# Nanobody substitutions at a helical surface of the repressor CsoR

The target was CsoR, a copper-sensing transcriptional repressor from Cyanophyceae, and the binder was a 116-residue nanobody. The site lay in the largely helical C-terminal part of the target sequence.

Target sequence: MNGTSKQNEPILSDSNDTKISEPNHNHTHSTHDHVHSEESLRKIVNRLSRIEGHIRGIKSMVQQNTPCPDVLLQIAAVRGAIDKVARIVLDEHLTECVARAAKDGNIDAEMEELKAALDRFLP

Starting nanobody: EVQLVESGGGLVQAGGSLRLSCAASGSISDILLVGWYRQAPGKQRVVVASILYNGNTIYSNSVKGRFTISRDNAKNTVYLQMNSLKPEDTAVYYCWLLTFSKNSYWGQGTQVTVSS

A model of the two together, with the target as the first chain:
Amino acid sequence: MNGTSKQNEPILSDSNDTKISEPNHNHTHSTHDHVHSEESLRKIVNRLSRIEGHIRGIKSMVQQNTPCPDVLLQIAAVRGAIDKVARIVLDEHLTECVARAAKDGNIDAEMEELKAALDRFLP
Amino acid sequence: EVQLVESGGGLVQAGGSLRLSCAASGSISDILLVGWYRQAPGKQRVVVASILYNGNTIYSNSVKGRFTISRDNAKNTVYLQMNSLKPEDTAVYYCWLLTFSKNSYWGQGTQVTVSS
């Protein structure tokens, strides 16, 4: 037995070829959403990537029997980070809707679209 | 439950200034956005300016650089400072508000008349 009993478990998450690409949330296709800059989308994706890494860290803590209070603290932090991303996405949609209303004057239609977005993002 | 009351309209000469106020009565802690639109006789409604809950402001192209929207949270009041007024700005100006709870509120309007 060659003492190679330690094993490396570095699990790289399987990052297969389908990295994130696209579909913005909701029905952004109806209004040419790439008017928002790619920089803005990159910021959202970067935040989601940090959340993904944070969740992997929580998984390791659980596997190592980290005390429950410490695990719960990290879970609460992830929930806060997800809420922040949802607010950023909503802020961008809200800006688009108001900008369209300011350009074409159709406030009632844009308010209905905003209410529909609130139903999907903020239960 | 919530009522919006506009004030500050009136008659002013071209080039002059007015400040509109929109005061909200009642408890509003979940405002998503608040803004102003206007309607001239025989014309469609036009959104003039809005301020979002995160503080961002949006203006129609016809008023950019001349109008400024601001909010005083302590007084539950939104202002529209209108400078360099033109006869084309003559309209009834309405305050409007949407909450995260999907309630929408509209004021009764205040007349702005800009004489040439």
């Amino acid at each position: 037995m060659n003492g190679t009993s330690k094993q490396n478990e570095p699990i790289l998450s399987d990052s297969n070829d389908t990295k994130i690409s696209e579909p913005n949330h909701n029905h952004t296709h109806s209004t040419h959403d790439h008017v928002h800059s790619e920089e803005s989308l990159r910021k959202i994706v970067n935040r989601l990537s940090r959340i993904e890494g944070h969740i992997r860290g929580i998984k390791s803590m659980v596997q190592q029997n980290t005390p429950c209070p410490d695990v719960l603290l990290q879970i609460a932090a992830v929930r806060g980070a997800i809420d922040k991303v949802a607010r950023i996405v909503l802020d961008e949609h809200l800006t688009e809707c108001v900008a369209r209303a300011a350009k074409d004057g159709n406030i009632d239609a844009e308010m209905e679209e905003l209410k529909a977005a609130l139903d999907r993002f903020l239960p | 439950e919530v009522q919006l009351v506009e004030s500050g309209g009136g008659l002013v000469q071209a080039g002059g200034s007015l400040r509109l106020s929109c005061a909200a009565s009642g408890s509003i802690s979940d405002i998503l956005l608040v803004g102003w639109y206007r309607q001239a006789p025989g014309k469609q409604r036009v959104v003039v300016a809005s301020i979002l809950y995160n503080g961002n402001t949006i203006y129609s192209n016809s008023v950019k650089g001349r109008f400024t929207i601001s909010r005083d949270n302590a007084k539950n009041t939104v202002y529209l400072q209108m400078n360099s007024l033109k006869p084309e700005d003559t309209a009834v100006y309405y305050c409007w508000l949407l909450t995260f709870s999907k309630n929408s509120y509209w004021g009764q309007g205040t007349q702005v008349t800009v004489s040439s």

Each chain was numbered sequentially, without an antibody numbering scheme. All structures and binding outcomes came from computation, and none was measured. Every substitution was made in the nanobody, on the best design so far.

## CDR3 and neighbouring loops

The first step changed L to V at position 98 and K to L at position 102. In CDR3, L98 had rested against target M111, L114 and K115, while K102 had touched K115 and L118 and formed a salt bridge with D119. Predicted binding was sharply reduced, and the starting design was retained. The variant could not be placed reliably; shorter hydrophobic reach, the missing charge or both may have been responsible.

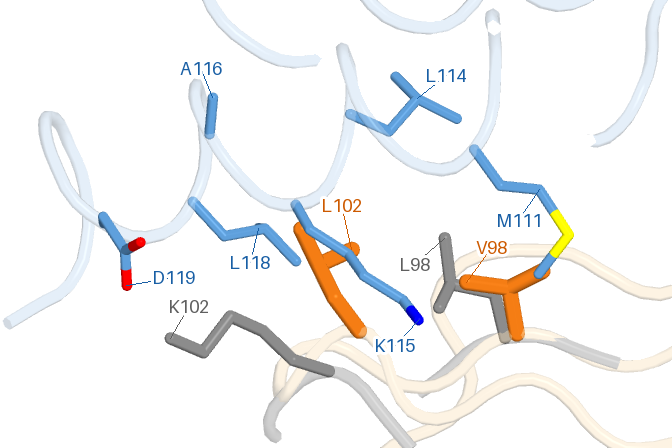
L98V and K102L on the earlier pose near target M111, K115 and D119, with old side chains gray, new ones orange and target residues blue. Each close-up shows one of several predicted models, with close polar atoms joined by dashes; the text goes by what most predictions agree on, which may be fewer bonds.

Next came L to V at position 33 in CDR1, which touched target L94, and F to W at position 100 in CDR3, which touched L122. Predicted binding improved, and both were carried forward. V33 still met L94, W100 lay against R87, L90 and L118, and nanobody S60 gained contact with A102. The larger ring plausibly covered more nonpolar surface, although its effect was not isolated.

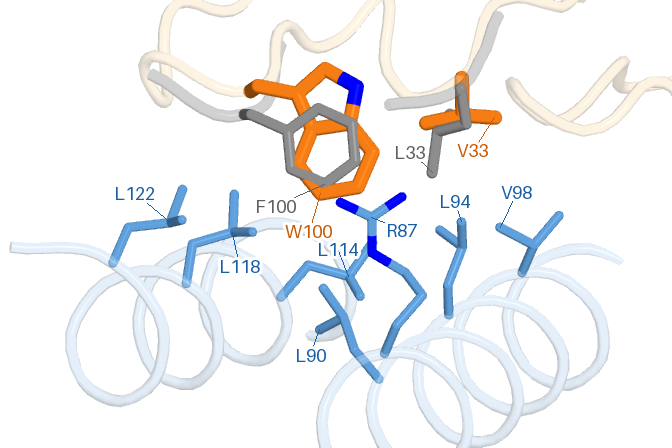
L33V and F100W with target R87, L90, L94, L118 and L122.

The third step combined V to I at position 34, which had no stable target contact, with L to P at position 52 in CDR2, which met target L94, T95 and V98. The pair scored below the best design so far and was dropped. I34 made no steady contact either, and P52 kept only L94. Lost packing probably outweighed a new backbone hydrogen bond between nanobody V47 and target A101.

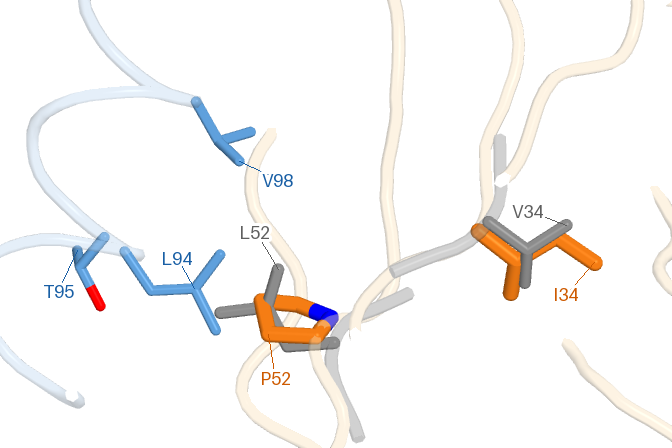
V34I and L52P with target L94, T95 and V98.

## CDR1, CDR2 and the surface around target L94

A single substitution, L to F at position 32, replaced a side chain touching target L94 and L118. It was predicted to be beneficial and was kept. F32 also reached L90, suggesting that the broad ring spanned this leucine cluster more fully. Elsewhere, nanobody Y53 gained contact with R87 and S104 with M111, while K102 lost contact with K115.

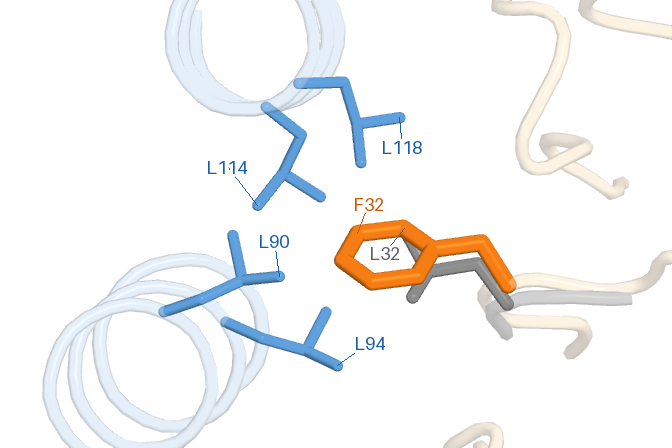
L32F with target L90, L94, L114 and L118.

The fifth step introduced V to T at position 33 and L to K at position 52. Both original residues touched target L94, and L52 also touched V98. The modelled interface deteriorated greatly, so neither was kept. T33 stayed against L94, while K52 formed a salt bridge with D91 and a hydrogen bond with T95 but left V98. Nanobody W100 gained L122, whereas Y53 lost its packing against R87 and S60 against A102. The new polar bonds apparently did not compensate for placing polar groups on a hydrophobic patch.

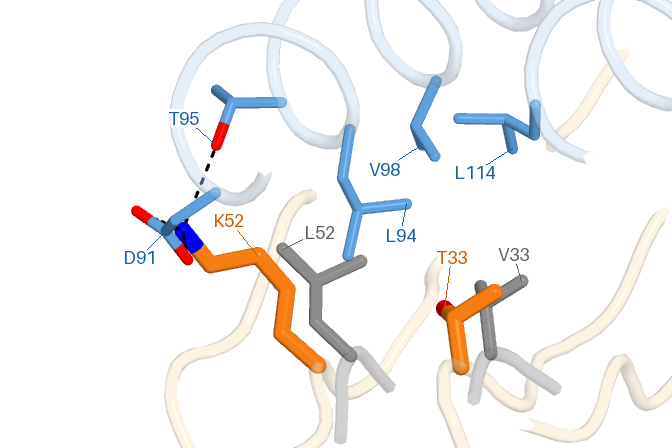
V33T and L52K with target D91, L94, T95 and V98.

The substitution L to I at position 52 was then made alone, again replacing the residue against target L94 and V98. This variant was predicted to bind far worse and was discarded. I52 met only L94. Because the two side chains are equal in size and similarly hydrophobic, the result suggested that leucine's shape and reach toward V98 mattered.

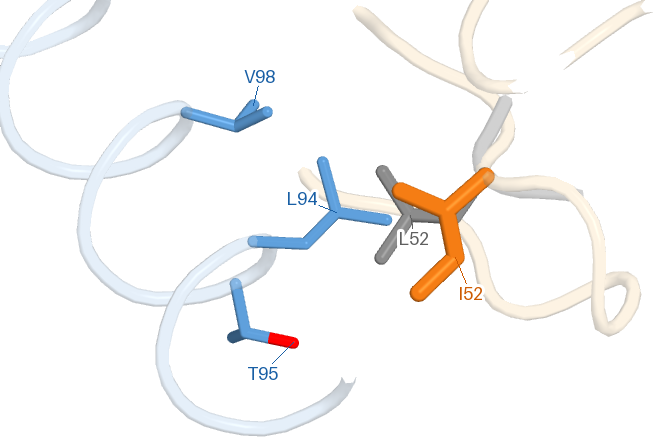
L52I with target L94, T95 and V98.

The seventh step changed I to A at position 58, a CDR2 residue lying against target T95 and V98. Predicted binding fell steeply, and isoleucine was retained. No dependable binding geometry emerged, probably because a methyl group could not fill the space beside those residues.

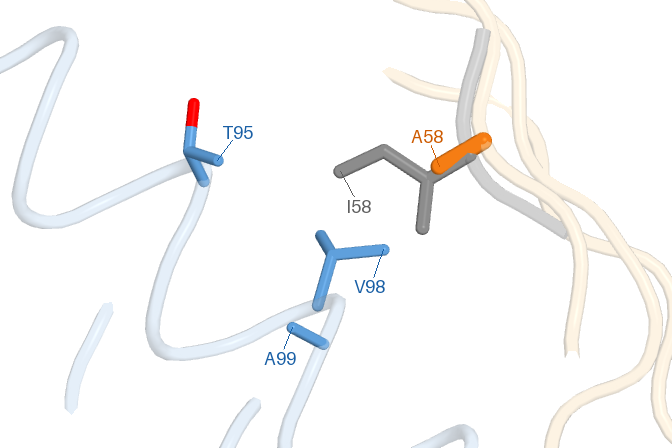
I58A on the earlier pose near target T95, V98 and A99.

Two starting residues were then restored: F to L at position 32 and W to F at position 100. F32 had contacted target L90, L94 and L118, and W100 had contacted L90, L118 and F121. The variant scored below the best design so far, which kept F32 and W100. Neither smaller residue reached L90, F100 returned to L122, and nanobody S104 lost M111. This was consistent with the larger rings covering the hydrophobic surface better.

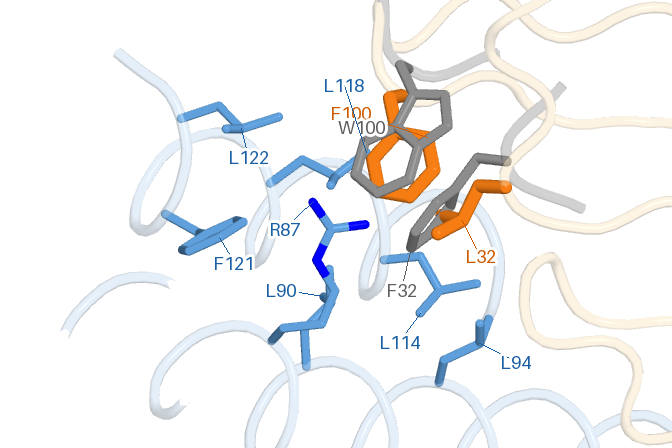
F32L and W100F with target L90, L94, L118, F121 and L122.

The ninth step paired L to M at position 52, beside target L94 and V98, with Y to R at position 53. Y53 had lain against R87, D91 and L94, hydrogen bonding with R87 and D91. The pair was predicted to be strongly deleterious and was dropped. Its placement was uncertain. Arginine could in principle pair with D91, but it may have been repelled by R87, and methionine may have fitted less well than leucine.

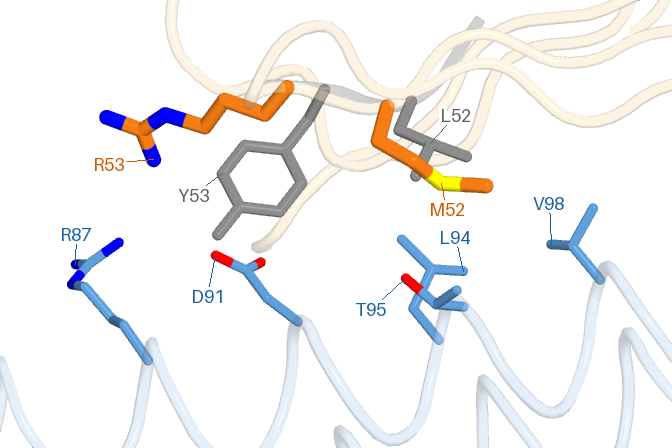
L52M and Y53R on the earlier pose near target R87, D91, L94 and V98.

## The surface around target M111 and the flanking contacts

In CDR3, S to N at position 101 accompanied S to L at position 104. S101 had no persistent target contact, whereas S104 touched target M111 and hydrogen bonded with K115. The modelled interface improved, and both substitutions were carried forward. N101 likewise made no steady contact, L104 rested on M111 without the hydrogen bond, and nanobody K102 regained K115. Better nonpolar packing against methionine was a plausible cause, but an indirect effect of N101 could not be excluded.

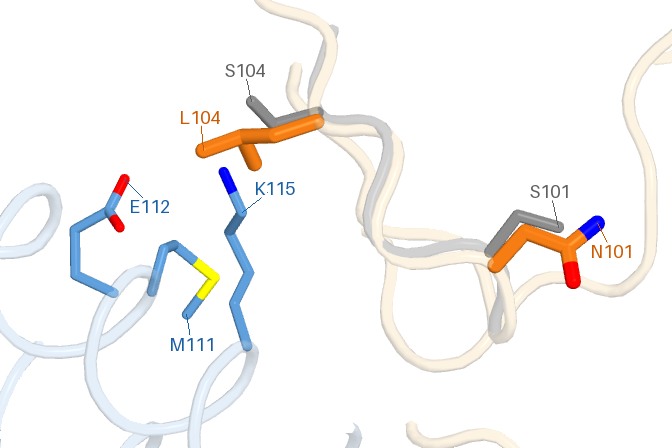
S101N and S104L with target M111, E112 and K115.

The next step made F to Y at position 32, which touched target L90, L94, L114 and L118, and L to V at position 104, which touched M111. Predicted binding was greatly reduced, and the pair was rejected. Y32 lost L114; V104 met M111 and K115, while nanobody L98 and K102 both lost K115. A hydroxyl among the leucines or disturbed CDR3 packing could have accounted for the decline.

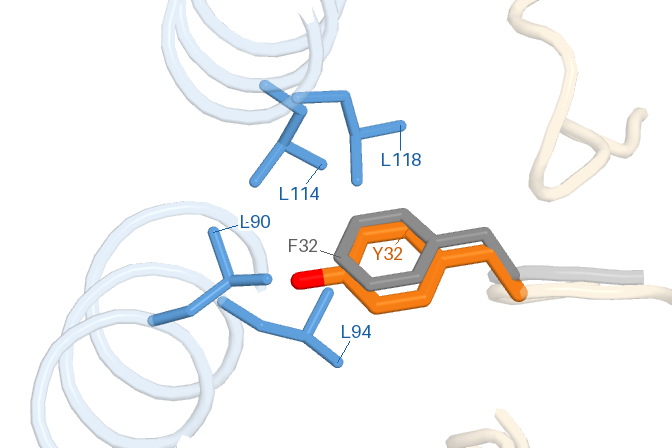
F32Y with target L90, L94, L114 and L118.

The twelfth step introduced L to F at position 52 and N to F at position 54. L52 had met target L94, T95 and V98, while N54 only grazed D91. The variant scored far below the best design so far and was set aside. No convincing arrangement of the complex was found. The rings may have crowded CDR2, and a phenyl group offered acidic D91 no polar partner.

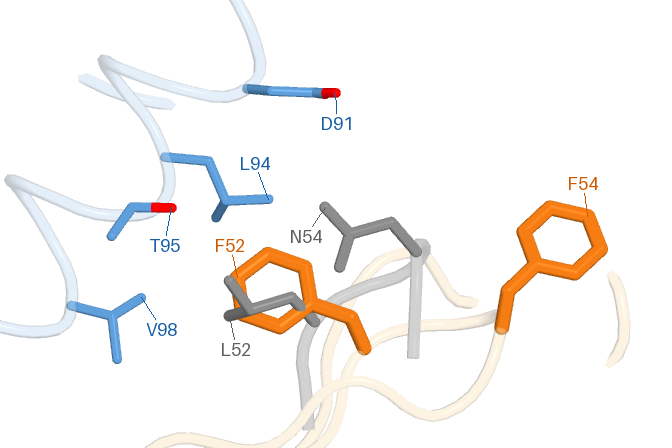
L52F and N54F on the earlier pose near target D91, L94, T95 and V98.

Another step changed L to R at position 98, against target M111, L114 and K115, and L to F at position 104, against M111. The result was predicted to bind much worse and was not kept. Its contacts could not be assigned reliably. Arginine would have brought positive charge onto a nonpolar patch beside K115, and the ring may have added crowding.

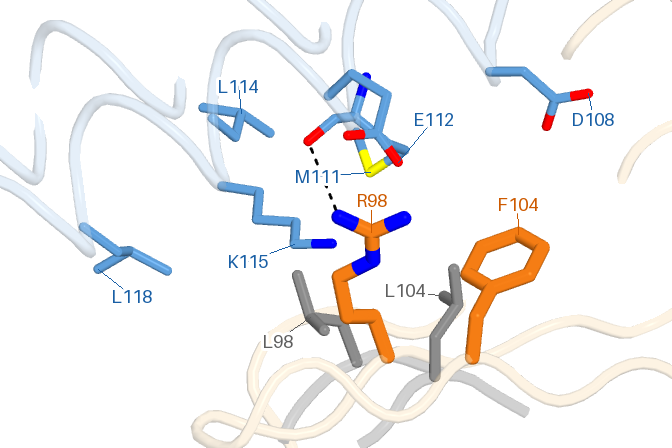
L98R and L104F with target M111, L114, K115 and L118.

## The target's leucine cluster and its charged edge

The fourteenth step combined V to F at position 33, which touched target L94, with W to L at position 100, which touched L90, L118 and F121. The modelled interface deteriorated severely, and both were discarded. The binding orientation was unresolved. Phenylalanine may have been too bulky where valine and leucine had fitted, and leucine at position 100 lacked tryptophan's broad face.

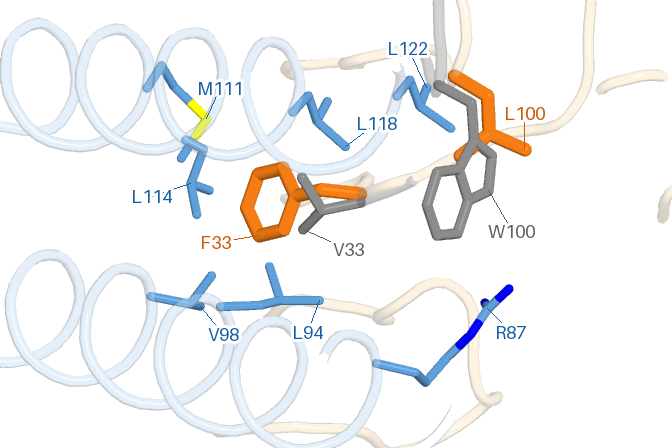
V33F and W100L on the earlier pose near target L94, L118 and L122.

Next, F to M at position 32 was paired with L to E at position 98. F32 had spanned target L90, L94, L114 and L118, and L98 had met M111, L114 and K115. These substitutions were predicted to be highly deleterious together and were dropped. No trustworthy complex resulted. Despite nearby K115, burying a carboxylate was probably costly, and flexible methionine may have replaced the ring poorly.

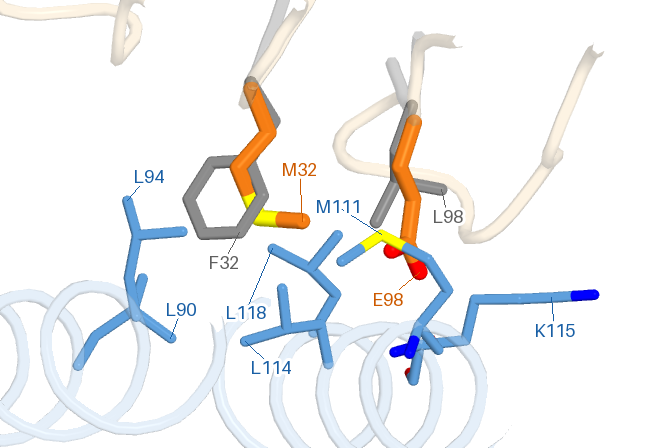
F32M and L98E on the earlier pose near target L94, M111, L114 and K115.

The sixteenth step made W to V at position 100 and K to H at position 102. W100 had covered target L90, L118 and F121, while K102 had touched K115 and L118 and paired with D119. Predicted binding dropped sharply, so the best design so far stood. The variant had no well-defined position on the target. Valine offered much less surface, and histidine, shorter and mostly uncharged, was unlikely to preserve the salt bridge.

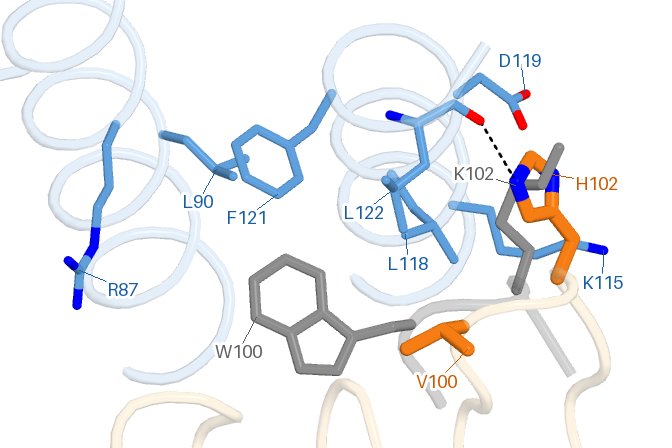
W100V and K102H with target L90, L118, D119 and F121.

## The interface as a whole

The best design overall came from the tenth step. It carried L to F at position 32, L to V at position 33, F to W at position 100, S to N at position 101 and S to L at position 104. It was predicted to bind far better than the starting design, and its interface was modelled with confidence.

Final nanobody: EVQLVESGGGLVQAGGSLRLSCAASGSISDIFVVGWYRQAPGKQRVVVASILYNGNTIYSNSVKGRFTISRDNAKNTVYLQMNSLKPEDTAVYYCWLLTWNKNLYWGQGTQVTVSS

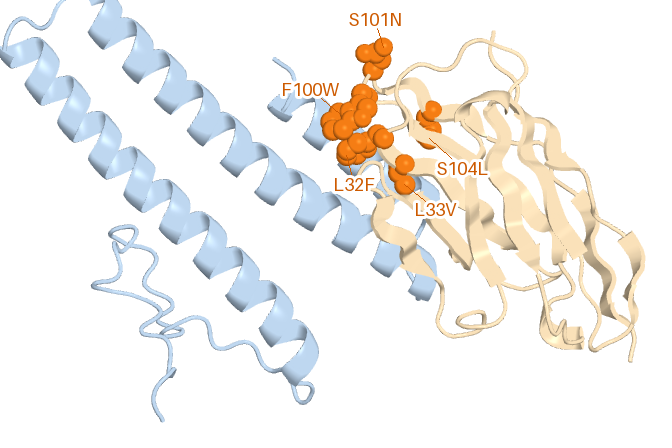
The final complex, with the target pale blue, the nanobody pale orange and side chains differing from the start as orange spheres.

The predictions favored closely fitted hydrophobic side chains along the target helices. Nanobody F32 and W100 supplied aromatic cover for target L90 and L118, with compact V33 beside L94. L52 and I58 covered target T95 and V98, while L98 and L104 met M111. Single substitutions directly supported the choices at positions 32, 52 and 58; the other preferences rested on paired changes.

At the edges, the favored design kept nanobody Y53 hydrogen bonded to target R87 and D91, and K102 paired with D119. Its framework, which was never varied, added V47 against target A101, A102 and I107, and a salt bridge from R45 to D108.

The predictions argued against replacing L52, even with isoleucine, and against shrinking I58. With less certainty about individual residues, they also disfavored charge at positions 52 and 98, a hydroxyl at 32 or 33, a ring at 33 or 104, smaller side chains at 100, and loss of the lysine at 102.